# Designing a minibinder for nucleoid-associated protein IPM51_12750

The target, IPM51_12750 from Bacteroidota (possibly one domain of the protein): MLGKMGDMYAKLKEAKKLADEIKNKLEQTLVEGEAASGDIKVQVNGNRKVLSVTIASAVQHGDKIFLEENIVKALNEALIKAEKLNEEEMKKAAGGILPGFS

The starting binder, 94 residues long: SRREVKKLISNLMKKIRQFADELDEIEDAMTDERKEKNKKNIKTLRELFNKTLDVLQEFHDDDLIPPNYTGDVVSSFRDAFVKEVEEYLEVLRN

Computed backbone of the complex, before any changes:
Amino acid sequence: MLGKMGDMYAKLKEAKKLADEIKNKLEQTLVEGEAASGDIKVQVNGNRKVLSVTIASAVQHGDKIFLEENIVKALNEALIKAEKLNEEEMKKAAGGILPGFS
Amino acid sequence: SRREVKKLISNLMKKIRQFADELDEIEDAMTDERKEKNKKNIKTLRELFNKTLDVLQEFHDDDLIPPNYTGDVVSSFRDAFVKEVEEYLEVLRN
Repeated sequence: MLGKMGDMYAKLKEAKKLADEIKNKLEQTLVEGEAASGDIKVQVNGNRKVLSVTIASAVQHGDKIFLEENIVKALNEALIKAEKLNEEEMKKAAGGILPGFS
Repeated sequence: SRREVKKLISNLMKKIRQFADELDEIEDAMTDERKEKNKKNIKTLRELFNKTLDVLQEFHDDDLIPPNYTGDVVSSFRDAFVKEVEEYLEVLRN
């Protein structure tokens, strides 16, 4: 009985270690959203942390509302990509190695 | 969903804390002879509860719960773990 419970704990701990390794990989993996024909670019990582915004000079000195709306567009595109990357990386890892709990 | 899985994990953690309280009550009701006979196993079980709670807390606090950690997977773990604990606590009571 204690041996089986110990084995279950060990499998749970191994699964958490794998999940943590994937989380660390996603931290280092970048995705990019863009708007305004590439003049506004937003980079986020696989954990949906916003890392940078780059804005071309012509857009920077142009219309304020256009700038603000296209930052939102680029950011939302980057976040959607980050969510998809997260799901794909976790699915690949789980499909390969998920300790059985039975 | 991630929210659903977090709730299942939280409920399992609550159940394990209840088992720890139950173990304390069982130990307190033992004779000194039975306490000494089971001392090592009770310590091991208590440590196992604490270690399992630590890992479950980490899963619960993680913003990235794998999509394949479905409610079915977590429920299967819960059912197997709860069954083993309940059977052992009954052995300790007798």

The site is largely helical, spanning target residues M1 to K23 and N86 to F101, with N47 and R48 contributed by a loop. The binder approaches it mainly through helix 2, helix 3 and the loop between them.

All structures are models, and every effect on binding is calculated, not measured. Mutations are always in the binder, and each variant is built from and compared with the current lead.

## Variant 1

Problem: What does H60K, in helix 2, do to the starting design?

Solution: The predicted effect is positive, and K60 is carried forward. Neither side chain touches the target consistently. Nearby, binder I65 gains contact with target A19 and binder P66 with target N86, so the benefit may be indirect.

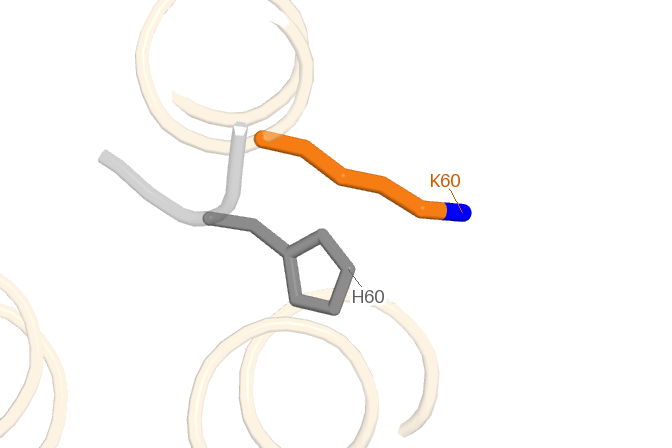
H60K, with the old side chain gray and the new one orange; target residues, blue in close-ups, are too distant to appear. Only one of the repeated predictions is pictured each time, with dashes for its possible hydrogen bonds; the text counts only contacts that most of the models share.

## Variant 2

Problem: How does N41P, in helix 2, fare?

Solution: Predicted affinity is about the same, so the lead stays. Asparagine rests against target L2, whereas proline only grazes it, suggesting that this contact contributes little.

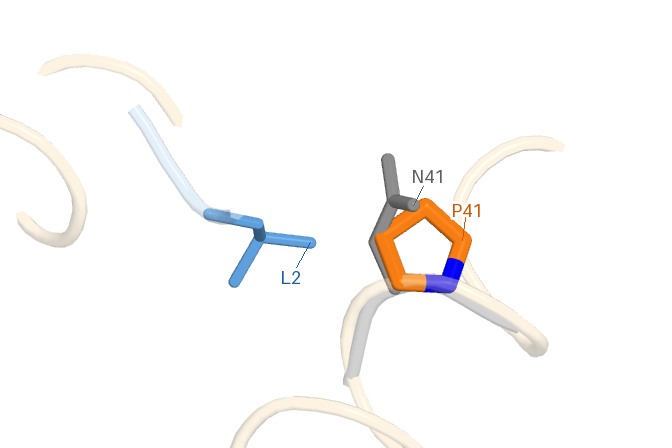
N41P beside target L2.

## Variant 3

Problem: What follows from combining E58R in helix 2 with Y69W in helix 3?

Solution: The variant ranks far worse and is dropped. Position 58 still touches target K16, though now with a like charge. Binder Y69 hydrogen-bonds to the backbone of target A15 and contacts A15, A19, I22 and A93. Tryptophan loses these, meeting target L12 and L98 as the binder repositions. Either mutation could be responsible.

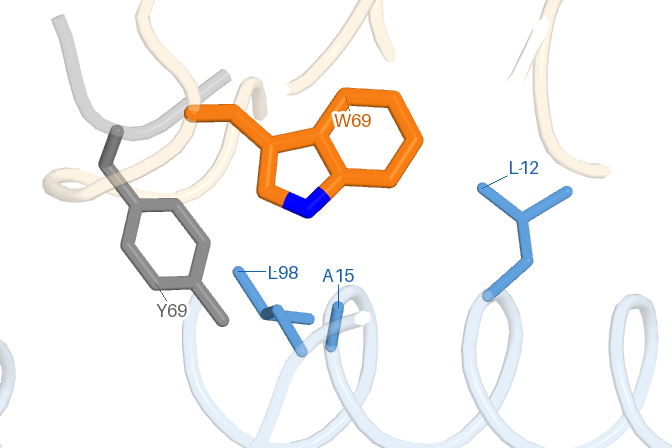
Y69W with target L12, A15 and L98, the old binder overlaid on the new pose.

## Variant 4

Problem: Does D62E, in the loop, alter predicted binding?

Solution: It is predicted to be harmless but no improvement, and D62 stays. Glutamate keeps the salt bridge to target K23 and adds one to K16, while remaining near the negative target D20. Either acid appears to suit this mixed patch.

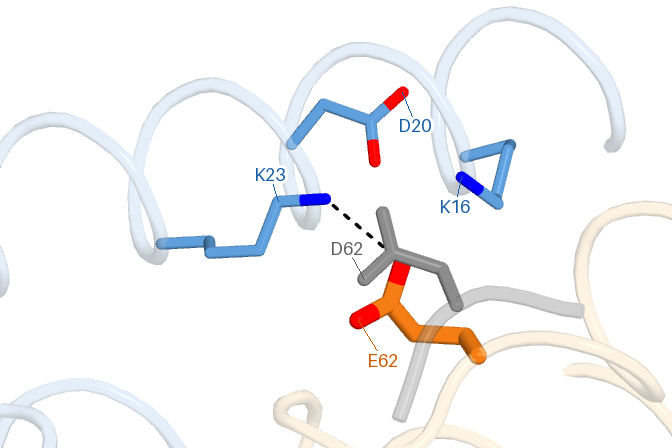
D62E among target K16, D20 and K23.

## Variant 5

Problem: What is the effect of L45K in helix 2 with L64M in the loop?

Solution: Predicted affinity is lower, and neither is kept. Binder L45 touches target L2 and M5, but lysine retains only M5. Methionine at 64 keeps target K23 and trades N47 for M90, and the binder settles differently. A charge beside nonpolar residues is a plausible cost, though it is not tested alone.

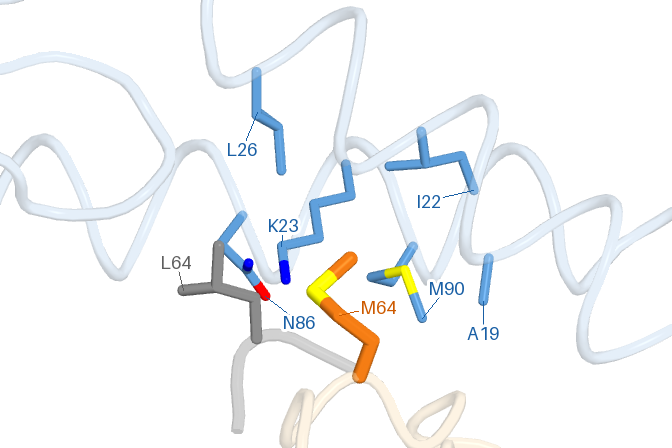
L64M with target A19, I22, K23, L26, N86 and M90, the old binder overlaid on the new pose.

## Variant 6

Problem: How does F59I, in helix 2, compare with the lead?

Solution: It ranks about level, and F59 remains. Isoleucine loses target A15 but still meets L12 and K16. A smaller hydrophobic side chain seems sufficient here.

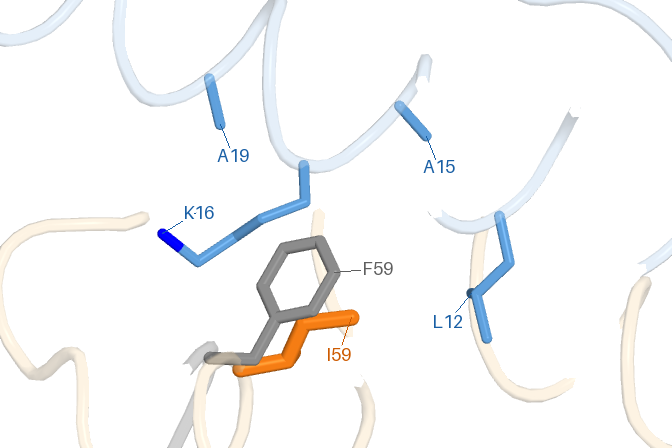
F59I near target L12, A15, K16 and A19.

## Variant 7

Problem: What happens when E58D in helix 2 accompanies E84Y in helix 3?

Solution: The predicted effect is negative, so the lead stands. Position 58 still touches target K16, and position 84 still touches target K4, M5 and M8. Tyrosine removes a negative charge near K4, and the binder's loop loses some contacts, but the cause is unresolved.

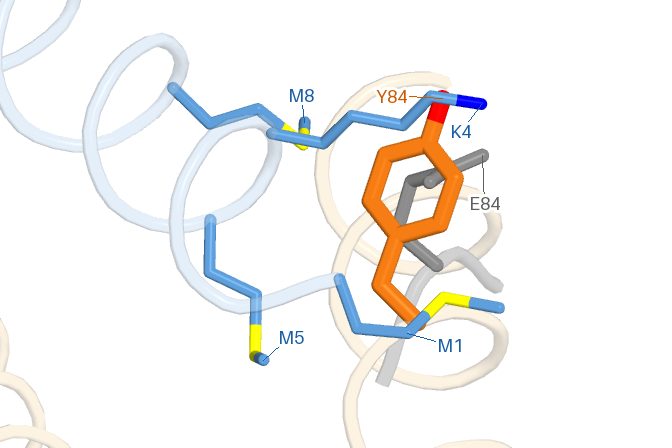
E84Y with target M1, K4, M5 and M8.

## Variant 8

Problem: What does E84D do on its own?

Solution: Predicted affinity is essentially unchanged, and E84 is retained. Aspartate preserves contact with target K4, M5 and M8 and forms a salt bridge to K4. Either acid appears acceptable.

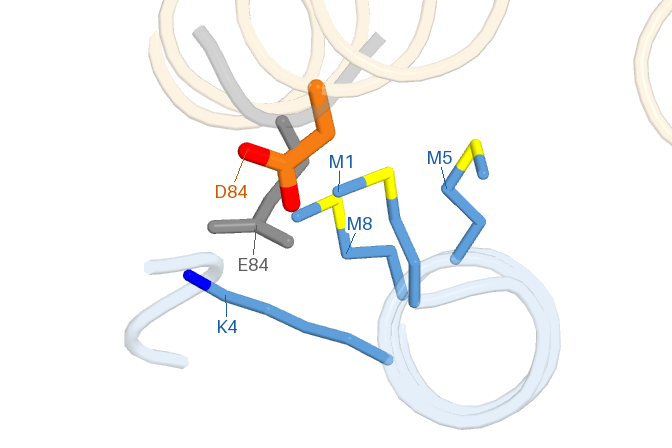
E84D with target M1, K4, M5 and M8.

## Variant 9

Problem: What is the consequence of F77L, in helix 3?

Solution: It is predicted to be very harmful and is discarded. Phenylalanine spans target M8, L12 and F101, whereas leucine only brushes M8, and the binder moves. This single mutation suggests that the patch needs the reach of a large ring as well as hydrophobicity.

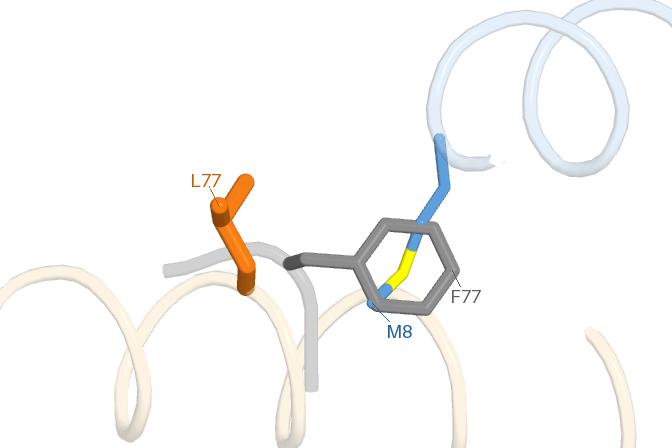
F77L beside target M8, the old binder overlaid on the new pose.

## Variant 10

Problem: How do K51F in helix 2 and P66V in the loop perform together?

Solution: Predicted affinity is much lower, and both are set aside. Phenylalanine touches target Y9, as lysine does. Valine meets target M90 in place of proline's partner N86, and binder I65 loses target A19. These modest changes do not clearly explain so large a drop.

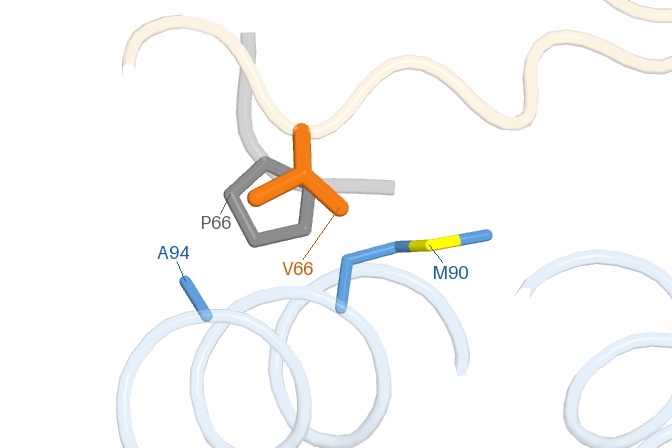
P66V with target M90 and A94, the old binder overlaid on the new pose.

## Variant 11

Problem: What comes of L56M in helix 2 with Y88K in helix 3?

Solution: This pair ranks far worse and is not adopted. Methionine preserves the contact with target L12. Binder Y88 covers target M1, L2 and M5, but lysine reaches only L2, and the binder's placement changes. Losing that aromatic cover is the likelier cause, though the pairing prevents certainty.

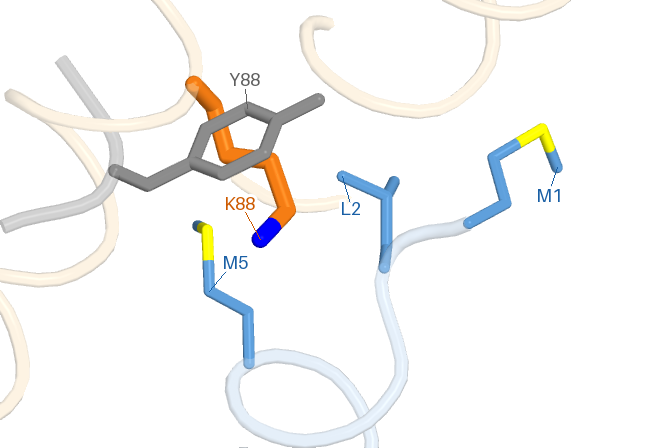
Y88K with target M1, L2 and M5.

## Variant 12

Problem: What do S76T and E87A, both in helix 3, accomplish?

Solution: They are predicted to be helpful, and both enter the lead. Threonine keeps target F101 and adds L98, plausibly through its extra methyl group. Binder E87 only skims target M1, and alanine has no lasting contact. Binder L64 also gains a backbone hydrogen bond to target N86. The credit cannot be divided between the mutations.

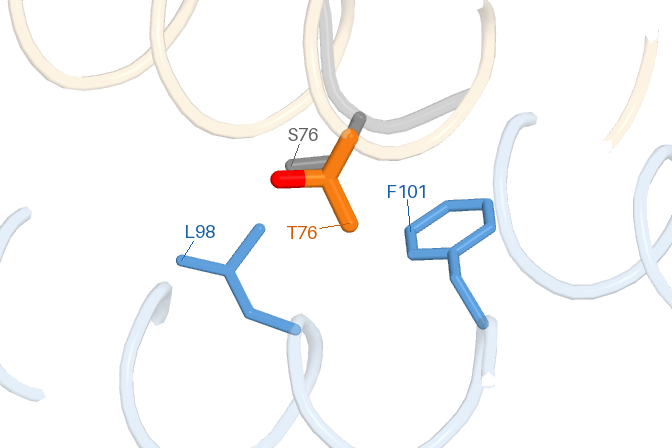
S76T with target L98 and F101.

## Variant 13

Problem: How does the lead respond to L48K in helix 2 with F81E in helix 3?

Solution: The predicted effect is negative, and neither is retained. Leucine touches target M5, G6 and Y9, while lysine keeps only G6. Glutamate at 81 still meets target M5 and M8 and adds K4. Both mutations put charge by a nonpolar surface, which probably disfavors its burial.

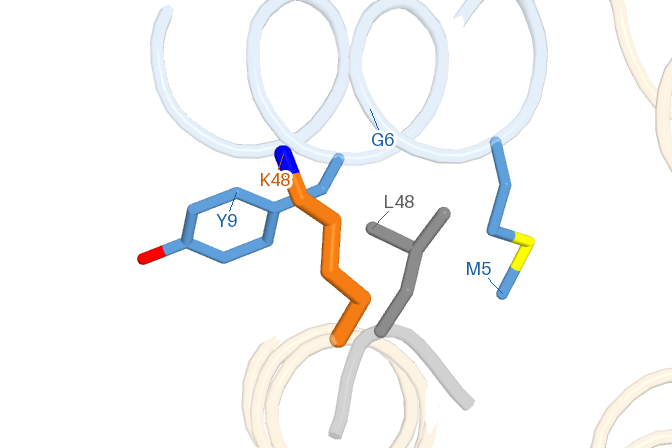
L48K with target M5, G6 and Y9.

## Variant 14

Problem: What results from L56Y in helix 2 with P66S in the loop?

Solution: Predicted affinity is higher, making this the current lead. Tyrosine has less contact with target L12 than leucine does. Serine keeps proline's contacts with target E87 and M90, adding a hydrogen bond to E87 and a backbone hydrogen bond to N86. Binder N68 also bonds to target E87. This polar network may explain the gain, although P66S is not isolated.

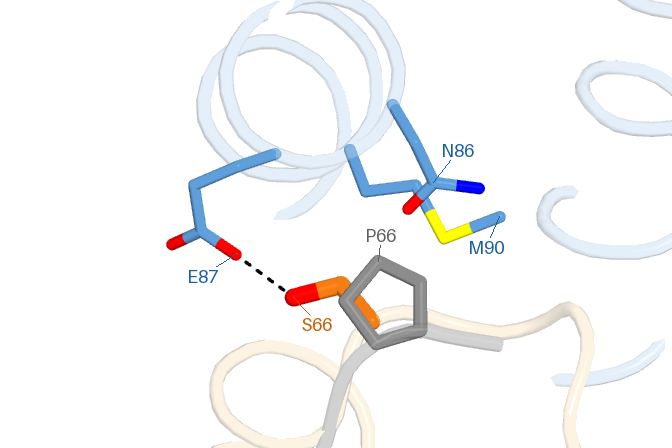
P66S with target N86, E87 and M90.

## Variant 15

Problem: What is the outcome of F59Y in helix 2 with Y69W in helix 3?

Solution: The predicted effect is strongly negative, so the lead holds. Tyrosine at 59 keeps target L12 and K16 and hydrogen-bonds to their backbone. Tryptophan at 69 loses target A93, A94 and the bond to A15's backbone. That bond also disappears in variant 3, casting suspicion on Y69W, though both variants carry a second mutation.

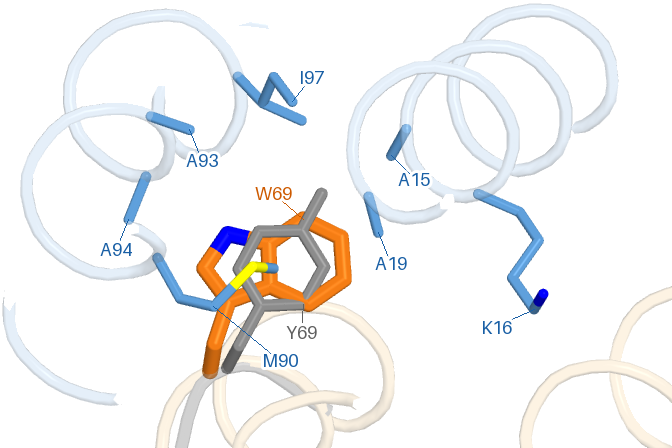
Y69W among target A15, K16, A19, M90, A93, A94 and I97.

## Variant 16

Problem: How do N68L and A80L, both in helix 3, affect the ranking?

Solution: The variant ranks worse and is left behind. Leucine at 68 cannot form asparagine's hydrogen bond to target E87 and loses steady contact. Leucine at 80 meets only target M8, as alanine does. The lost bond may be the cost, but crowding at 80 is also possible.

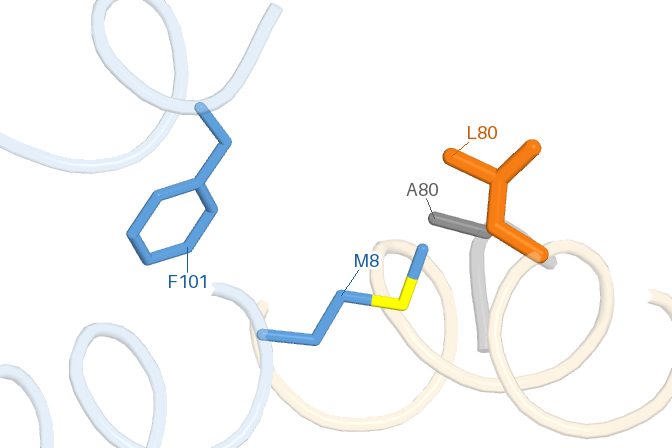
A80L with target M8 and F101.

## Variant 17

Problem: What does F59E in helix 2 do alongside S66T in the loop?

Solution: The pair is predicted to be harmful and is not kept. Glutamate forms a salt bridge with target K16 but gives up L12, while binder D62 loses its own bridge to K16. Threonine hydrogen-bonds to target N86 but no longer to E87. Lost hydrophobic contact and a weaker loop network could each contribute.

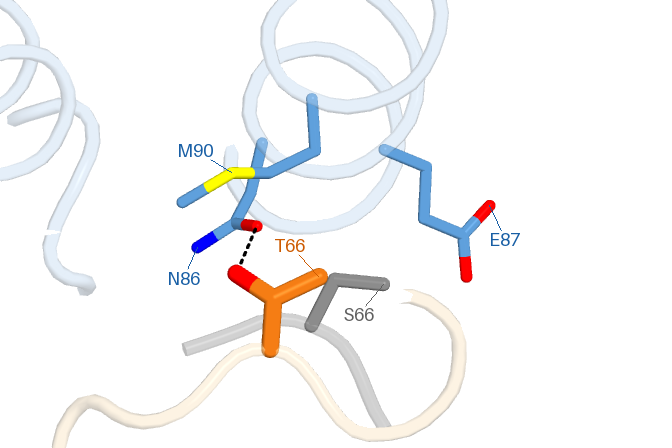
S66T with target N86, E87 and M90.

## Variant 18

Problem: What changes with D63L in the loop and F81H in helix 3?

Solution: Predicted affinity falls, and the lead is unchanged. Position 63 keeps its backbone hydrogen bond to target R48. Histidine at 81 retains target M8 but loses M5. Together with variant 13, this hints that polar replacements suit position 81 poorly, although neither is tested alone.

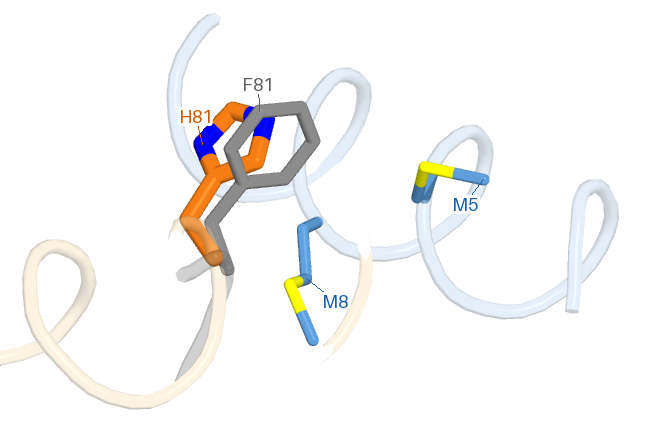
F81H with target M5 and M8.

## Variant 19

Problem: Where do L48M and K51F, both in helix 2, leave the design?

Solution: It ranks far worse, and neither is carried forward. Methionine keeps target M5 and Y9 and swaps G6 for L2. Phenylalanine extends from target Y9 to L12 and K13, while binder V55 loses Y9. The added contacts do not explain the drop, but K51F also appears in variant 10, making it suspect.

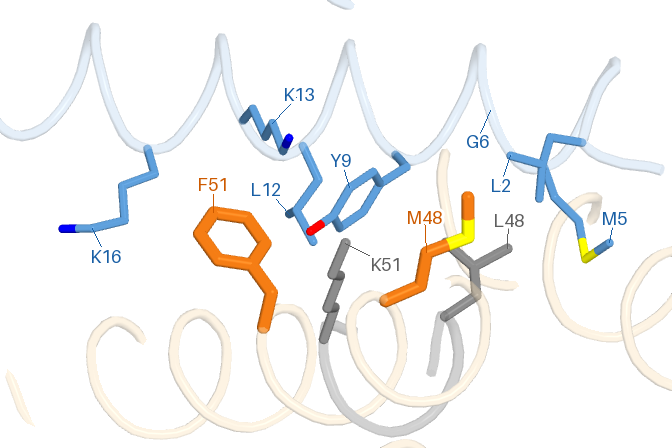
L48M and K51F with target L2, M5, G6, Y9, L12, K13 and K16.

## The best design

Variant 14 is the overall best, carrying H60K, L56Y, P66S, S76T and E87A. It ranks far better than the start, and its interface is predicted with confidence.

Its sequence: SRREVKKLISNLMKKIRQFADELDEIEDAMTDERKEKNKKNIKTLRELFNKTLDVYQEFKDDDLISPNYTGDVVSTFRDAFVKEVEAYLEVLRN

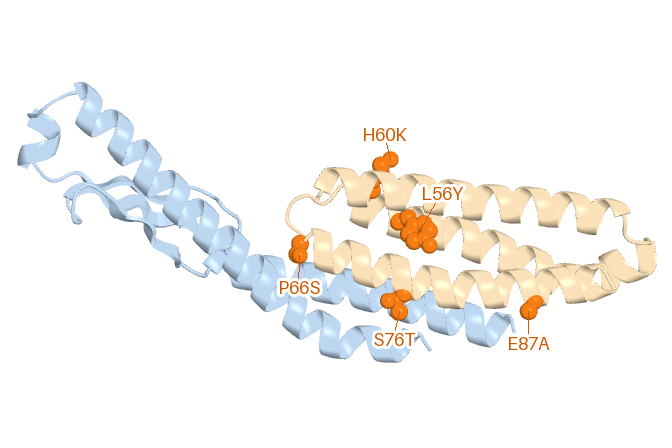
The final complex, with the target pale blue, the binder pale orange and side chains that differ from the start as orange spheres.

## What this target wants

The predictions favor broad hydrophobic cover of the target's N-terminal helix. The clearest requirement is binder F77, spanning target M8, L12 and F101, where leucine falls short. Paired mutations also support binder L45, L48, F81 and Y88 around target M5. Binder position 59 accepts phenylalanine or isoleucine against target L12.

Polar groups are favored where they have partners: binder Y69 at the backbone of target A15, binder S66 and N68 at target E87, and either acid at binder positions 62 and 84, near target lysines. The best-ranked design also places threonine at 76 against target L98 and F101, and lysine at 60, away from direct contact.

The predictions argue against shrinking F77 and, less firmly, against charges on the hydrophobic face, tryptophan at 69 and phenylalanine at 51. An extra salt bridge or a wider set of contacts does not by itself raise predicted affinity.